A surface made of an exposed β-strand and flanking helices poses a mixed chemical problem: a binder must satisfy backbone hydrogen bonds while covering small polar, hydrophobic and charged side chains. Here that surface belongs to a bacterial HTH arsR-type domain-containing protein, and the binder is a nanobody.

Target sequence: MDQPTVIKVTKALADPTRFGILQAIATHGEQCCGDLAKQFPITQATCSQHLKILAEASLVTMRREGQFNYYTFVPGTFESYQQALSESFINTGISTGSSHLS

Starting nanobody: QVQLQESGGGLVQAGGSLRLSCAVSGSISRIYAMGWYRQAPGKQREFVASINDNGRTVYRDSVKGRFTISRDNAKNTVYLQMNSLKPEDTAVYYCNAAAYSDSEGPIGMSYWGQGTQVTVSS

Numbering is sequential along each chain and follows no antibody scheme. All structures are predicted, and every change in binding is a computed estimate for that variant's interface, not a measurement.

In the starting design, binder Gly108 and Ser110 in CDR3 pair through their backbones with Met62 on the target strand. CDR2 meets the target helix carrying Pro75, Glu79 and Gln83, and framework residues add contacts around them.

The first round makes Tyr32→Trp in CDR1, where the tyrosine only grazes target Thr61 and Val74. The swap is predicted to leave the nanobody a much weaker binder. The variant has no reliable pose, and the tyrosine's sparse contacts do not explain so large a loss.

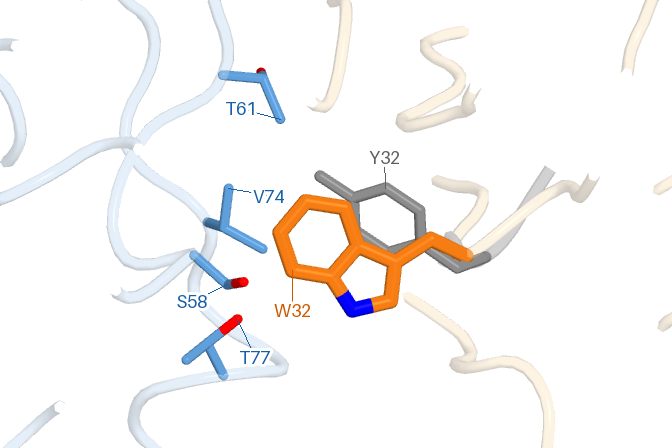
Tyr32→Trp near target Ser58, Thr61, Val74 and Thr77, with the old side chain gray, the new one orange and target residues blue. In every panel, a dashed line is a polar contact in that particular model; the text goes by what most predictions agree on, which may be fewer bonds.

Gly108→Gln alters a CDR3 residue whose backbone hydrogen-bonds to target Met62. The variant's predicted binding is weaker than that of the running best, still the starting design. Its placement is uncertain, though a flexible polar amide may be a poor fit beside the strand.

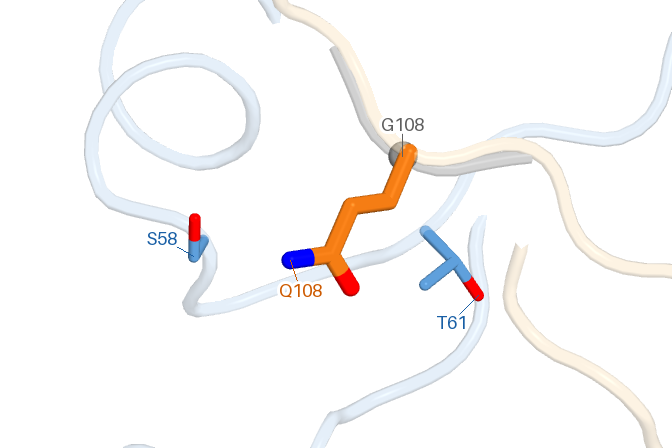
Gly108→Gln beside target Ser58 and Thr61.

In CDR2, Val58→Tyr replaces a side chain resting on target Pro75 and Glu79. The computed result is a loss in affinity. No dependable pose emerges, and the ring may be too large for the space against the helix.

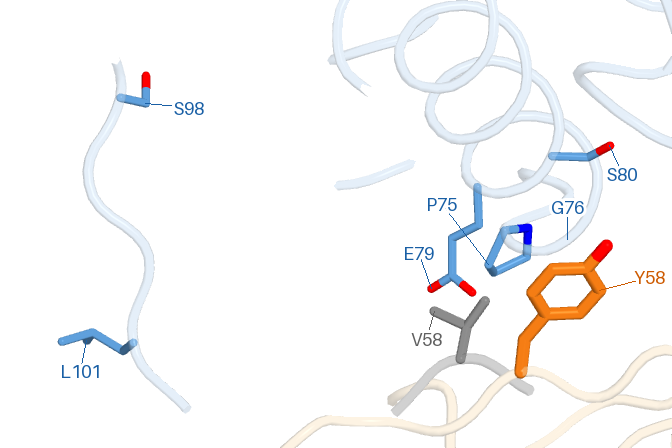
Val58→Tyr with target Pro75, Gly76, Glu79 and Ser80.

The next round combines Asn52→Leu, at a CDR2 position that brushes target Ser80, with Gly108→Leu, at the backbone partner of target Met62. This interface is predicted to bind better, and both substitutions are carried forward. Leu52 lies against target Gly76, while Leu108 keeps the backbone bond and covers target Ser58 and Thr61. Binder Tyr32 gains contact with target Ser58 and a hydrogen bond to Thr77, although binder Trp112 loses its bond to target Glu30. Added hydrophobic packing is a plausible cause, but this round cannot divide the credit.

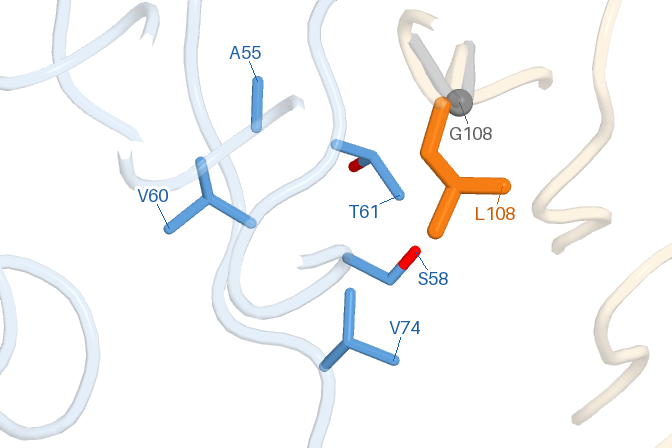
Gly108→Leu among target Ala55, Ser58, Val60, Thr61 and Val74.

Tyr32→Trp is tried again, now that the tyrosine engages target Ser58 and Thr77. The swap is expected to leave an about equally good binder, and tyrosine stays. Tryptophan preserves both interactions and adds packing on target Met1 and Thr77, so this background seems to accommodate the larger ring without profiting from it.

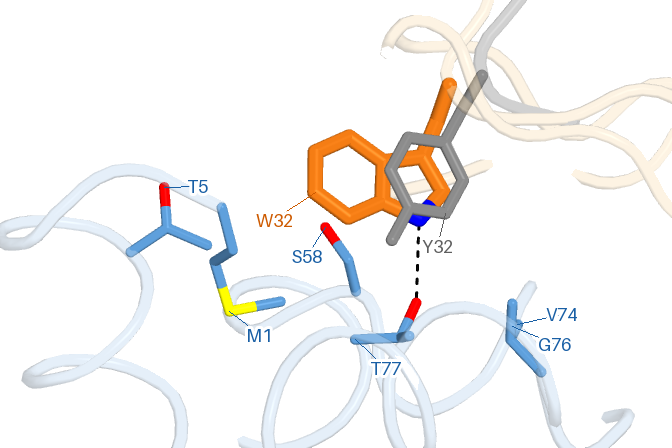
Tyr32→Trp with target Met1, Ser58, Val74 and Thr77.

Leu108→Gly removes the side chain covering target Ser58 and Thr61 while retaining binder Leu52. Modelled binding is far weaker than that of the running best, and the pose becomes uncertain. The two-leucine design therefore depends on Leu108, probably for its packing and perhaps because glycine loosens the paired backbone. Whether Leu52 also helps remains open.

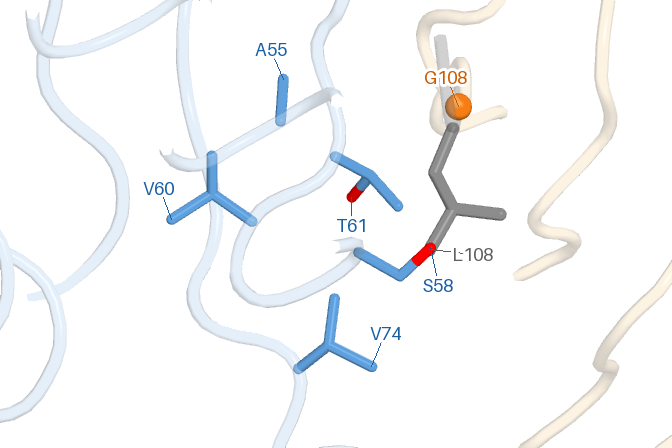
Leu108→Gly among target Ala55, Ser58, Val60, Thr61 and Val74.

Ser110→Phe changes a CDR3 residue that packs against and hydrogen-bonds to target Thr61, while its backbone pairs with Met62. The prediction is a large loss in affinity. No credible complex is obtained, which suggests that a phenyl ring cannot fit where the two backbones run so close.

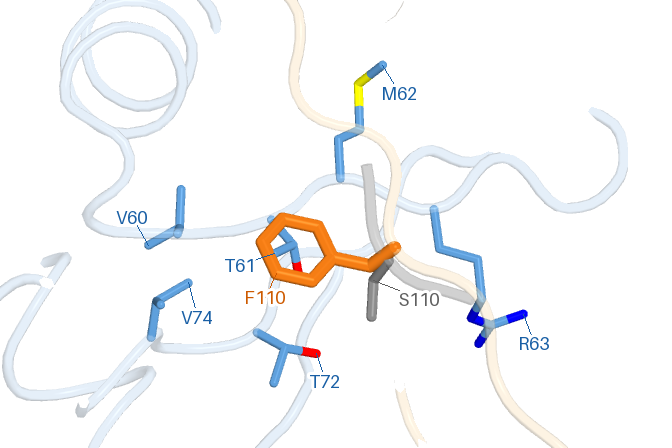
Ser110→Phe laid onto the earlier design's pose, near target Thr61, Met62, Arg63 and Thr72.

Ala98→Leu enlarges a CDR3 side chain that scarcely reaches target Thr61. The resulting interface is predicted to bind far worse. With no trustworthy pose, the reason can only be inferred: the alanine's light contact need not mean that there is room beside it.

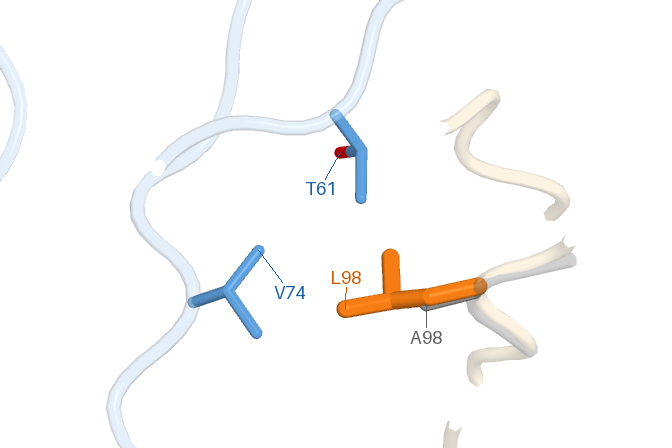
Ala98→Leu laid onto the earlier design's pose, near target Thr61 and Val74.

Glu104→Arg reverses the charge of the CDR3 residue that forms a salt bridge with target Arg64. The swap is expected to leave a weaker binder. The new arginine lies against target Met62 but also brings its positive charge close to Arg64, so repulsion probably replaces attraction.

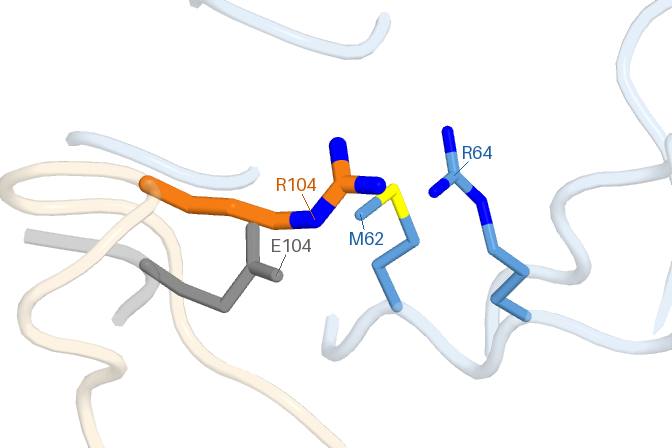
Glu104→Arg with target Met62 and Arg64.

Leu108→Tyr puts an aromatic ring where leucine covers target Ser58 and Thr61. Predicted binding is stronger than that of the running best, and Tyr108 is carried forward. It keeps the Ser58 contact and the Met62 backbone bond but no longer packs on Thr61. Binder Tyr37 gains a hydrogen bond to the backbone of target Phe73, binder Val58 gains packing on target Pro75 and binder Ile107 on target Glu56, while binder Tyr100 loses its bond to target Ser58. The ring may therefore help by seating the whole nanobody more favorably.

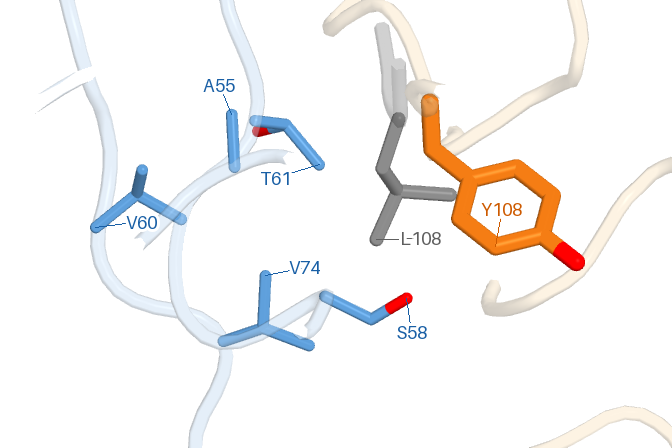
Leu108→Tyr among target Ala55, Ser58, Val60, Thr61 and Val74.

Tyr108→Ile exchanges that ring, which rests on target Ser58, for a β-branched side chain. The computed outcome is a loss in affinity. Isoleucine keeps the backbone bond and touches target Ser58 and Thr61, but binder Ile107 loses target Glu56 and Met62, and binder Tyr32 loses target Ser58. Shape appears to matter here as well as hydrophobicity.

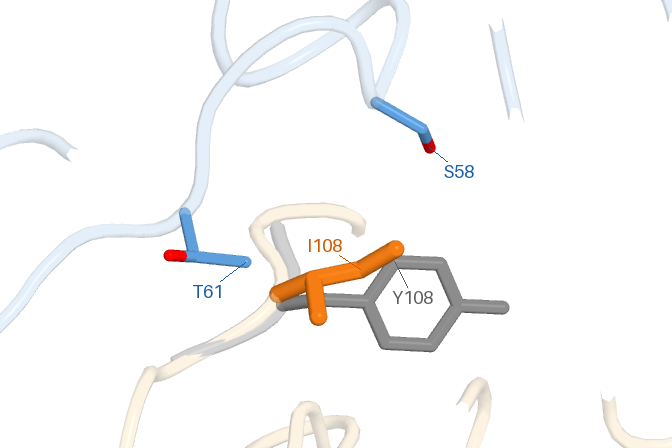
Tyr108→Ile beside target Ser58 and Thr61.

Val58→Arg introduces a positive charge where the binder packs on target Pro75 and Glu79. This interface is predicted to bind far worse. No pose is reliable, despite the possibility of pairing with Glu79. Taken with the tyrosine result, this suggests that the position needs a compact side chain.

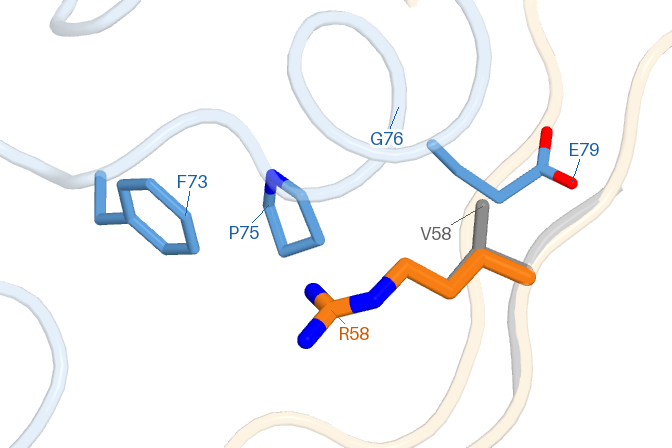
Val58→Arg laid onto the earlier design's pose, near target Phe73, Pro75, Gly76 and Glu79.

Tyr32→Leu removes a ring that contacts target Ser58 and Val74 and hydrogen-bonds to Thr77. The swap is predicted to leave a weaker binder. Leucine only skims Val74 and Thr77, probably because it lacks both the reach and the polar group of tyrosine.

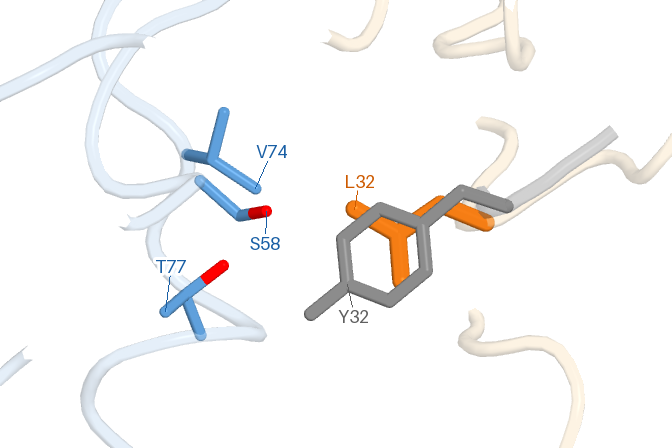
Tyr32→Leu with target Ser58, Val74 and Thr77.

Tyr108→Thr and Ser110→Arg together alter both backbone partners of target Met62, whose side chains touch target Ser58 and Thr61, respectively. Modelled binding is far weaker than that of the running best. The complex cannot be placed with confidence. Lost packing at 108 and crowding at 110 are both plausible, and their effects cannot be separated.

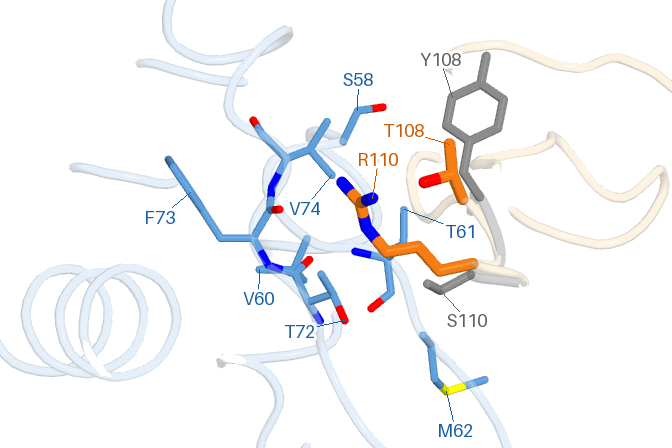
Tyr108→Thr and Ser110→Arg laid onto the earlier design's pose, near target Ser58, Thr61, Met62 and Thr72.

Ala98→Ile revisits the alanine lying at the edge of target Thr61. The prediction is a large loss in affinity, with no dependable pose. Two larger hydrophobic residues now give the same result, consistent with a tight space at this position.

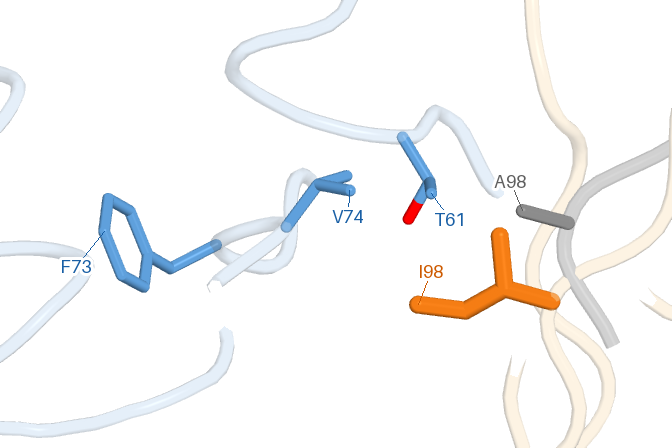
Ala98→Ile near target Thr61, Phe73 and Val74.

Ser110→Asp places a carboxylate where the serine hydrogen-bonds to target Thr61. The interface is expected to bind far worse, and its geometry is unresolved. Aspartate is only modestly larger, so the cost of burying a charge may add to any crowding.

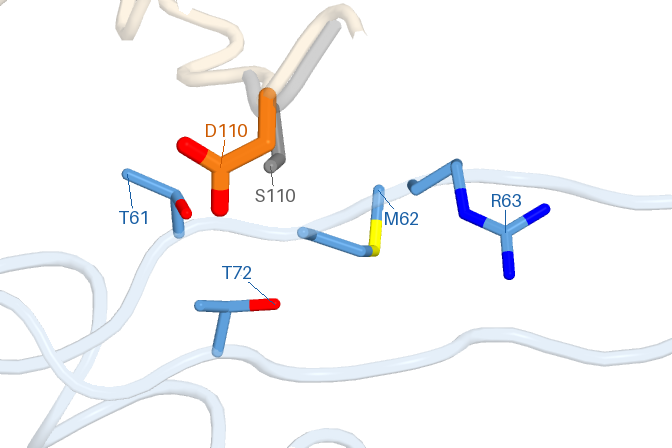
Ser110→Asp laid onto the earlier design's pose, near target Thr61, Met62, Arg63 and Thr72.

In CDR2, Arg56→Leu replaces a side chain that lies along target Glu79, Ser80 and Gln83 and hydrogen-bonds to Gln83. The swap is predicted to leave a stronger binder, and Leu56 is carried forward. Leucine retains only the packing on Glu79 and Ser80. Elsewhere, binder Tyr37 and Ser110 lose their hydrogen bonds to target Phe73 and Thr61, and binder Glu104 loses contact with target Met62. The contacts do not explain the gain, though a shorter, uncharged side chain may cost less to immobilize against the helix.

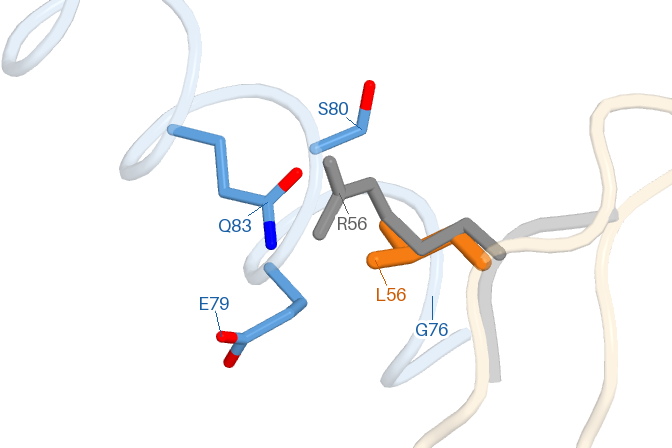
Arg56→Leu with target Gly76, Glu79, Ser80 and Gln83.

Tyr32→Trp is next paired with Tyr108→Leu. Both tyrosines rest on target Ser58, with Tyr32 also bonded to target Thr77 and Tyr108 to the Met62 backbone. Predicted binding is weaker than that of the running best. Trp32 keeps the Thr77 bond and reaches target Met1, and Leu108 adds a backbone bond to target Ala55. However, binder Ile107 loses target Ala55 and Glu56, and binder Val58 loses target Pro75. This resembles a reversal of the seating seen with Tyr108, although either substitution could contribute.

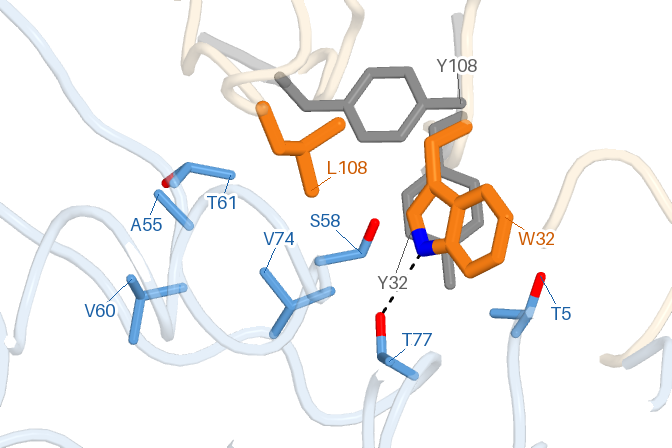
Tyr32→Trp and Tyr108→Leu with target Ala55, Ser58, Thr61, Val74 and Thr77.

Tyr32→Trp is then made alone, at the same contact with target Ser58 and Thr77, leaving binder Tyr108 in place. The computed result is a large loss in affinity. Tryptophan holds Thr77 but not Ser58, while binder Val58 loses target Pro75 and binder Trp112 loses its bond to target Glu30. Tryptophan thus seems better tolerated alongside Leu108, perhaps because two large rings compete for the space around target Ser58.

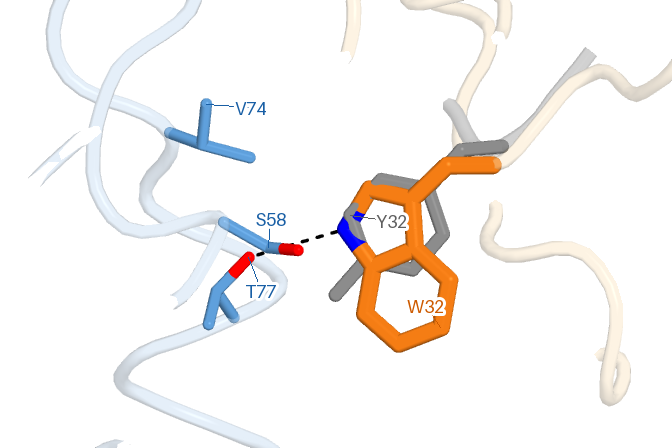
Tyr32→Trp with target Ser58, Val74 and Thr77.

The best design overall carries Asn52→Leu, Arg56→Leu and Gly108→Tyr. It is predicted to bind far better than the starting nanobody, and its interface is modelled with confidence.

Final nanobody: QVQLQESGGGLVQAGGSLRLSCAVSGSISRIYAMGWYRQAPGKQREFVASILDNGLTVYRDSVKGRFTISRDNAKNTVYLQMNSLKPEDTAVYYCNAAAYSDSEGPIYMSYWGQGTQVTVSS

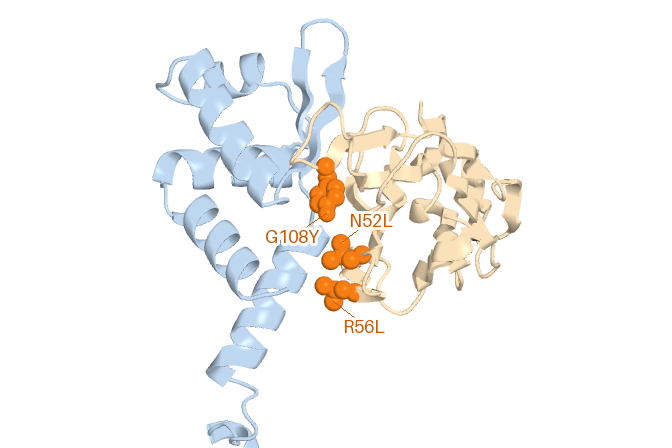
The whole final complex, with the target pale blue, the binder pale orange and the side chains that differ from the start as orange spheres.

For this target, the predictions favor a CDR3 that pairs with the Met62 backbone through binder positions 108 and 110. Position 108 does best with tyrosine against target Ser58, with leucine a lesser option, and position 110 with a small, neutral serine beside target Thr61. Binder Ile107 and Met109 supply neighboring packing, and an acidic residue at 104 complements target Arg64. Tyrosine at binder position 32 spans target Ser58 and Thr77.

Along the target helix from Pro75 to Ser80, the favored design presents the aliphatic side chains of binder Leu52, Leu56 and Val58, although the separate value of Leu52 is untested. Framework Phe47 on target Pro75 and Trp112 at target Glu30 complete the interface. The predictions argue against enlarging binder Ala98 or Val58, adding bulk or charge at 110, and placing a positive charge at 104. They also disfavor glycine or glutamine at 108, leucine at 32, and tryptophan at 32 alongside Tyr108.